Reading the interface of a nanobody against an Acidocella CHAP domain

Target, a CHAP domain-containing protein from Acidocella: MAHFDKDKFAEYITAHVSKQRFGEGRCAHYVRMALAAAGMRPVTWPEPARLWGGTLLALGFIPVPAPNYVPQKGDIVVIQPVKAGEAGHIEGYNGKNWVSDFVQDDFWPSHMYAKAKPGFVVYRRAD

Starting nanobody: QVQLVESGGSLVQPGGSLRLSCAASGRTSDIEFMGWFRQAPGKEREFVAAIDRGTDIINYADSAKGRFTLSRDNTKNTVYLQMNSLKPDDTAVYYCAALSLRPRGGGPSYDLYWGQGTQVTVSS

Predicted structure:
């Protein structure tokens, strides 16, 4: 079936970031474009990042068990919003950094996220 | 803790239909989504269908679209998979899955629960 090109995903998402920080709402667009470049085209997708779990499942990603998690190239994380009703966050691992609409310095995309540490799910496709 | 019990797996002929059920019990209020995966002999487990509890959005794998319908009981934590036009390639153990999102500081904050599985065999 469709193949997930993890190298292309990592190259694309890293190459198409903005120098300016952009928060919630735009991250899903960047992850979606990188998925498409890597051969993973969803038929439909939700606007807010927080709802992307089902879309990733439909693309053949599976939640990774939480204990002893070690990031791998192509992993995608859906993070719940700091405040209820906000978009949340989605990011992909390029082998070195978590990347959304910018290359992140750490797992959490901002001070607010690092402080609140909202819930998240890690998704992986075994290709 | 969430417990999942599947039922409805059987032997059927090609073109037949089956309805699978999965009942969740325990701490079900934190469940983010419920759905079905399957595993055929010698293959990796694959996604079939899932429903998001917050939005009732349903996602289907390509292999399920048009033939399978996921639904749920609004007042109970039970999901159903109606499988029509079954093919030999649908032969697998079908697993119910539930993902619950529970707050905890500093790490991954979800649990993935699996049922025991129910066998579906499509053979002439």

The site centers on target strand Phe120–Tyr123 and the loop running from Ile62. The binder's CDR3 lies across both, while its framework residues Phe37 and Phe47 meet target Ile62, Leu57 and Ala58. Numbering is sequential along each chain, not by an antibody scheme.

All structures and binding outcomes here are computed, not measured. Mutations are always in the binder, and each variant is made from and compared with the incumbent, the best design so far.

1. Problem: L101T+S109V+Y110W alters CDR3. Leu101 rests on target Gln80, Gly119 and Phe120; Ser109 and Tyr110 hydrogen-bond to the backbones of target Phe120 and Val64, respectively. Does predicted binding get worse or better? Solution: Much worse, most likely. No reliable pose emerges. Valine cannot make serine's side-chain hydrogen bond, but any of the three mutations could be responsible.

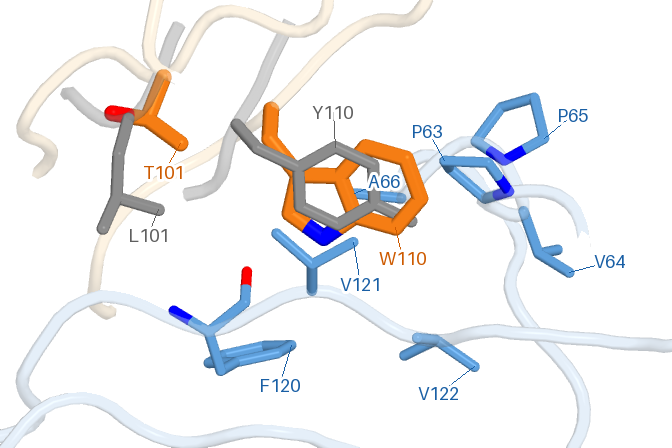
Y110W and L101T near target Val64, Phe120 and Val121, with old side chains gray, new ones orange and target residues blue. Only one of the repeated predictions is pictured each time, with dashes for its possible hydrogen bonds; a bond that most other predictions lack is treated as absent in the text.

2. Problem: CDR1's Phe33 only grazes target Tyr123. What does F33V do to modelled binding? Solution: It impairs it severely, leaving the placement uncertain. So faint a contact does not explain this; the ring may support the binder's own loops in this design.

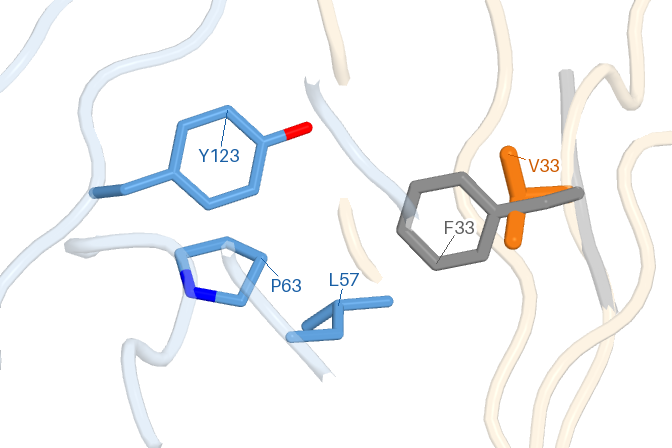
F33V laid onto the incumbent's pose, near target Leu57, Pro63 and Tyr123.

3. Problem: In CDR2, Ala50 brushes target Leu57 and Asp52 brushes target Leu51; CDR3's Leu99 sits against target Pro63 and Val121. Is A50S+D52Y+L99N expected to bind less or more avidly? Solution: Far less avidly, with no dependable pose. A polar asparagine on that nonpolar patch is a plausible cause, though it is not tested alone.

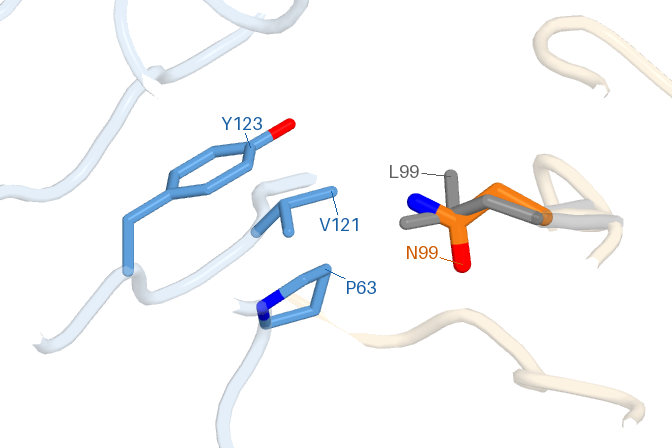
L99N laid onto the incumbent's pose, near target Pro63, Val121 and Tyr123.

4. Problem: Asn59 lies against target Gly54, Gly107 skims target Phe120, and Tyr110 covers target Val64, Phe120 and Val121. Claim: N59T+G107R+Y110W is a better predicted binder. Agree or disagree? Solution: Disagree; it is predicted to bind worse. Thr59 keeps its contact, Arg107 finds no lasting partner, and Trp110 adds target Ala66 and Val122. However, Phe37 leaves target Ile62 and Ser109 loses its hydrogen bond, suggesting that added bulk shifts the binder.

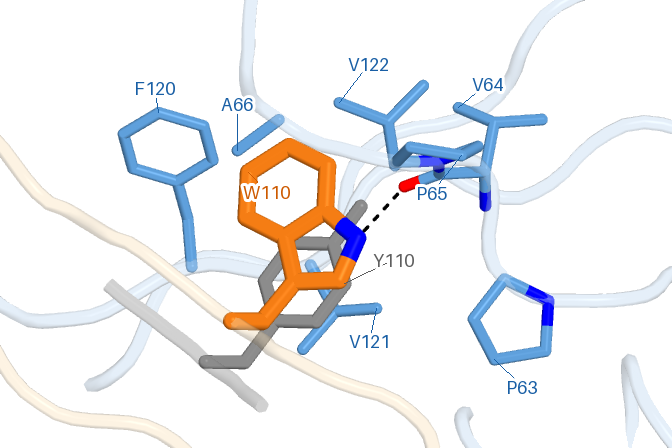
Y110W among target Pro63–Ala66 and Phe120–Val122.

5. Problem: Asn59 meets target Gly54, Pro108 nestles against target Ala66 and Phe120, and Ser109 bonds to the latter's backbone. Is binding predicted to worsen or improve with N59H+P108I+S109F? Solution: Worsen, most likely. The pose is too uncertain to read, but two large neighboring side chains may crowd CDR3.

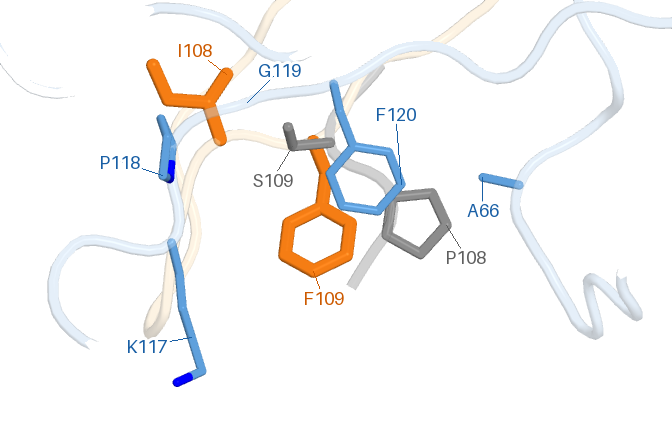
P108I and S109F laid onto the incumbent's pose, near target Ala66 and Lys117–Phe120.

6. Problem: CDR3's Gly106 scarcely reaches target Lys117. Explain what G106Y does to computed binding. Solution: It leaves it about unchanged. Tyrosine makes the same marginal contact, so its ring probably stays mostly in solvent. The mutation is not kept.

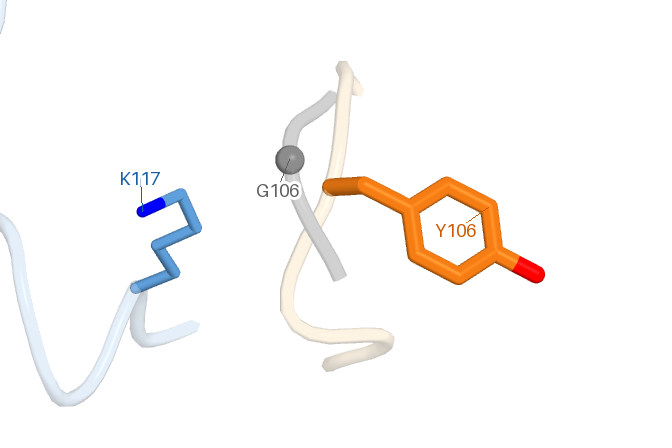
G106Y beside target Lys117.

7. Problem: Arg102 has no consistent partner, Pro108 touches target Ala66 and Phe120, and Tyr110 bonds to target Val64. Should R102G+P108D+Y110F bind less or more avidly in the model? Solution: More avidly, and it becomes the incumbent. Gly102 and Asp108 make only light contact, while Phe110 lies along target Pro63–Pro65 and Val121. Ser109 and position 110 lose their hydrogen bonds, but Arg104 gains bonds to the backbone of target Pro81 and Val82, and Gly105 to that of target Ala116. Glycine's flexibility may let CDR3 resettle, although the mutations share the credit.

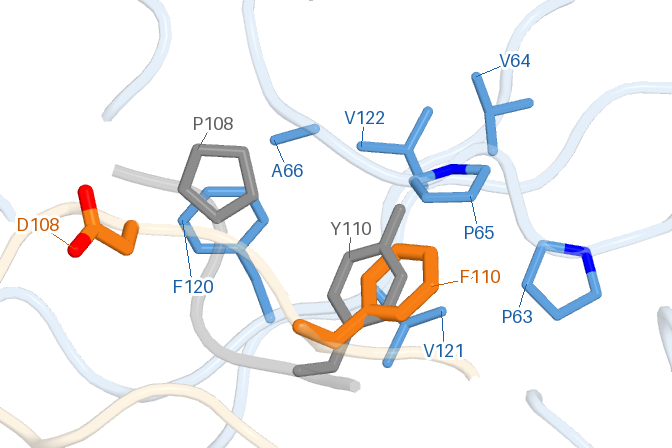
Y110F and P108D near target Pro63–Ala66 and Phe120–Val122.

8. Problem: Leu101 still rests on target Gln80, Gly119 and Phe120; Gly106 and Asp108 just graze target Lys117 and Phe120, respectively. Claim: L101K+G106R+D108Y improves predicted binding. Agree or disagree? Solution: Disagree; the prediction is far worse, without a trustworthy pose. Burying lysine's charge could be costly, and target Lys117 might repel arginine.

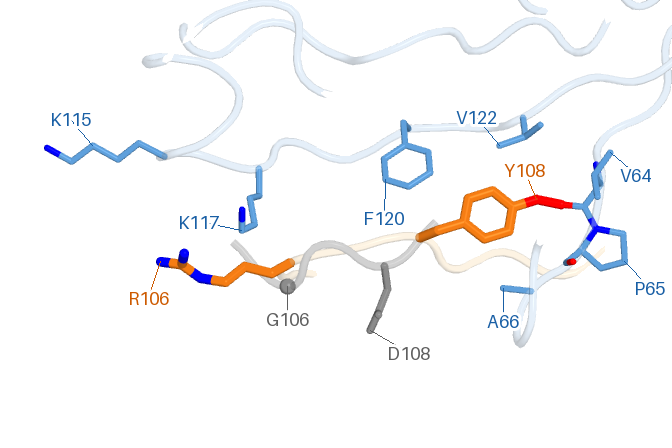
D108Y and G106R near target Ala66, Lys115, Lys117 and Phe120.

9. Problem: E32N+L101Q+R104D replaces two residues near target Gln80, plus the arginine that bonds to target Pro81 and Val82 and leans on Pro118. Is modelled binding worse or better? Solution: Much worse, most likely, and no clear complex forms. Aspartate cannot donate hydrogen bonds to backbone carbonyls as arginine does, which may account for part of the loss.

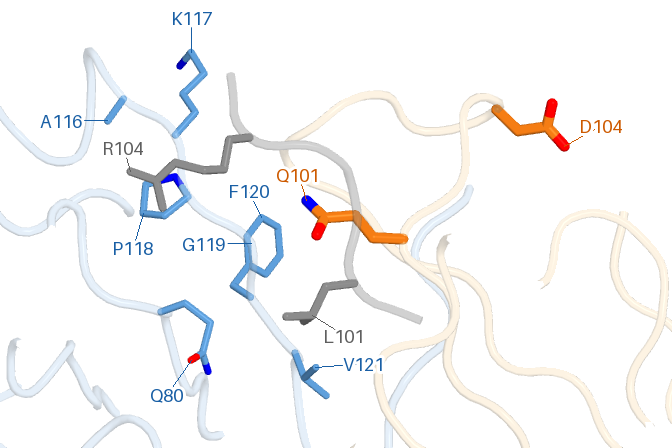
L101Q and R104D near target Gln80 and Ala116–Val121.

10. Problem: CDR2's Thr55 brushes target Leu51, Ser109 now sits against target Phe120, and Leu112 skims target Pro63. What is the predicted effect of T55K+S109L+L112V? Solution: It sharply impairs binding, and the pose is unresolved. Every replacement of Ser109 so far has been larger and part of a losing variant, hinting at limited room.

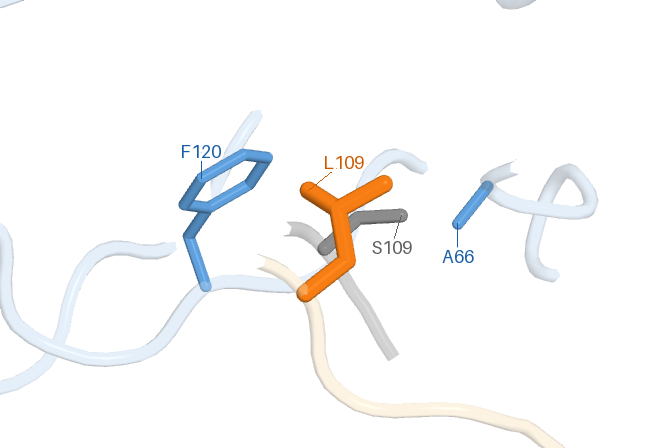
S109L beside target Ala66 and Phe120.

11. Problem: Leu101 touches target Gln80, Gly119 and Phe120, Gly105 bonds backbone to backbone with target Ala116 and Lys117, and Leu112 grazes target Pro63. Is L101F+G105D+L112M expected to bind less or more avidly? Solution: Far less avidly, with no convincing placement. Perhaps the close backbone approach needs glycine, or phenylalanine overfills position 101.

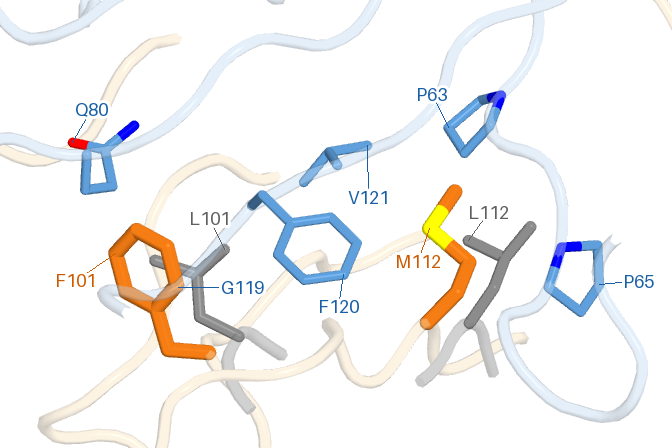
L101F and L112M near target Pro63, Gln80, Phe120 and Val121.

12. Problem: Phe110 lies along target Pro63–Pro65 and Val121. Claim: F110Y makes a better modelled binder. Agree or disagree? Solution: Disagree; it is predicted to bind worse. Tyrosine bonds to the backbone of target Val64 and Val122, and Phe33 reaches target Gly53, but Arg104 loses its bond to target Val82 and Ser109 leaves target Phe120. In this background, accommodating the hydroxyl apparently costs contacts elsewhere in CDR3.

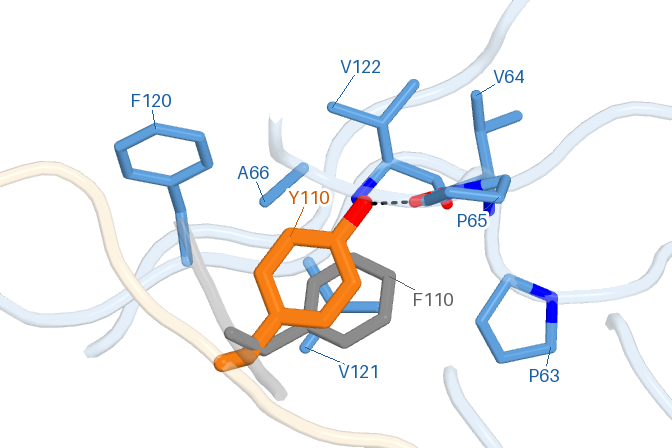
F110Y between target Pro63–Ala66 and Phe120–Val122.

13. Problem: Leu99 presses on target Pro63 and Val121. Does predicted binding get worse or better with L99V? Solution: Better, most likely, and this is the new incumbent. Valine keeps both contacts, and Leu112 now meets target Pro65. A shorter hydrophobic side chain may let the surfaces sit closer.

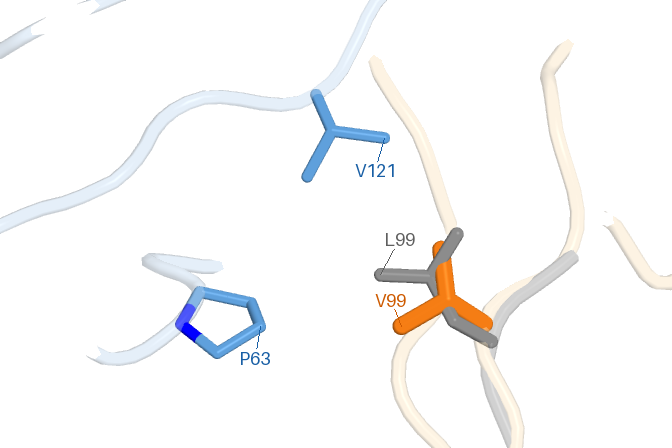
L99V against target Pro63 and Val121.

14. Problem: Asp52 brushes target Leu51, Gly102 brushes target Gly119, and Phe110 spans target Pro63–Pro65, Val121 and Val122. Explain what D52N+G102R+F110Y does to computed binding. Solution: It impairs it greatly. Asn52 only skims target Gly54, Arg102 lacks a stable partner, and Leu112 leaves target Pro65. Tyr110 and Ser109 regain their original hydrogen bonds, so CDR3 may be slipping back toward its starting arrangement.

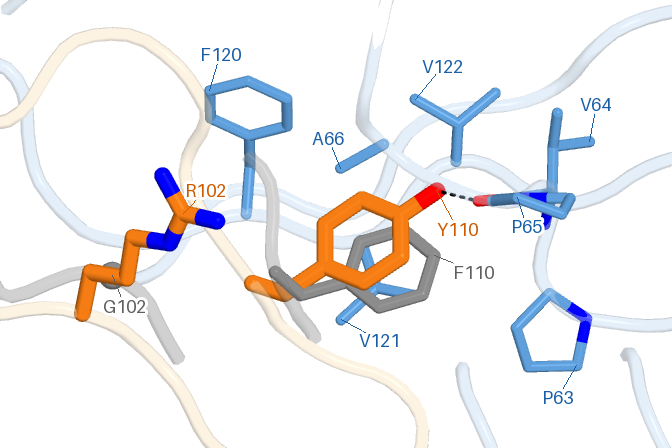
F110Y and G102R, with target Pro63–Ala66 and Phe120–Val122.

15. Problem: Phe33 now rests on target Leu57, Leu101 on target Gln80, Gly119 and Phe120, and Phe110 between target Pro63–Pro65 and Val121–Val122. Should F33V+L101T+F110Y bind less or more avidly in the model? Solution: More avidly, and all three mutations are kept. Val33 meets target Gly53, Thr101 adds target Val121, and Tyr110 bonds to target Val64. Glu32 settles on target Gln80, and Asp52 touches target Leu51 and bonds to Gly53. Gly105's bond to target Ala116 disappears, as do the Ser109 contact and Leu112's contact with target Pro65. Each mutation has appeared in a losing variant; together with Val99, the smaller side chains may permit a seating that suits tyrosine.

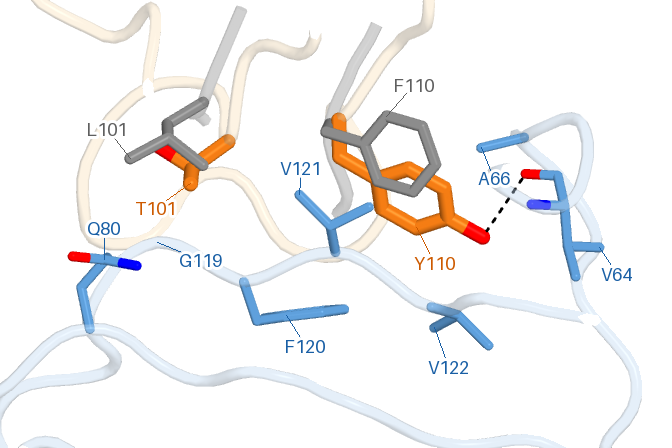
F110Y and L101T near target Val64, Gln80 and Gly119–Val122.

The best design overall carries F33V+L99V+L101T+R102G+P108D, with Tyr110 restored. It is predicted to bind far better than the start, with a confidently modelled interface.

Final nanobody: QVQLVESGGSLVQPGGSLRLSCAASGRTSDIEVMGWFRQAPGKEREFVAAIDRGTDIINYADSAKGRFTLSRDNTKNTVYLQMNSLKPDDTAVYYCAAVSTGPRGGGDSYDLYWGQGTQVTVSS

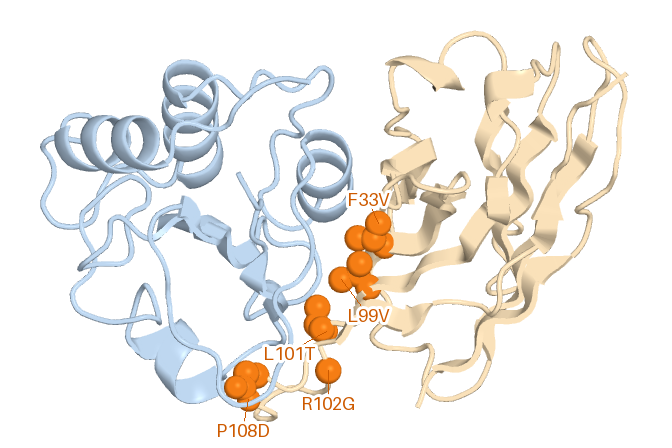
The final complex, with the target pale blue, the binder pale orange and side chains that differ from the start as orange spheres.

The predictions favor an aromatic ring at binder position 110, between target Pro63–Ala66 and Phe120–Val122, with tyrosine or phenylalanine depending on the surrounding sequence. They favor compact, uncharged side chains nearby: valine at 99 against target Pro63 and Val121, and threonine at 101 when accompanied by Val33 and Tyr110. Phe37 and Phe47 supply hydrophobic contact with target Ile62, Leu57 and Ala58.

The polar anchors grip target backbone: Asp52 at Gly53 and Gly54, Arg104 at Pro81 and Val82, Gly105 at Lys117, and Asp108 at Asn68. Glycine at 102 may help CDR3 reach its anchors.

The predictions discourage a polar residue at 99, long or bulky replacements at 101, enlarging Ser109, tryptophan at 110, and acidic residues at 104 or 105, although these appear only in combinations. They also discourage shrinking Phe33 alone in the starting design, and choosing a mutation solely for its added hydrogen bonds.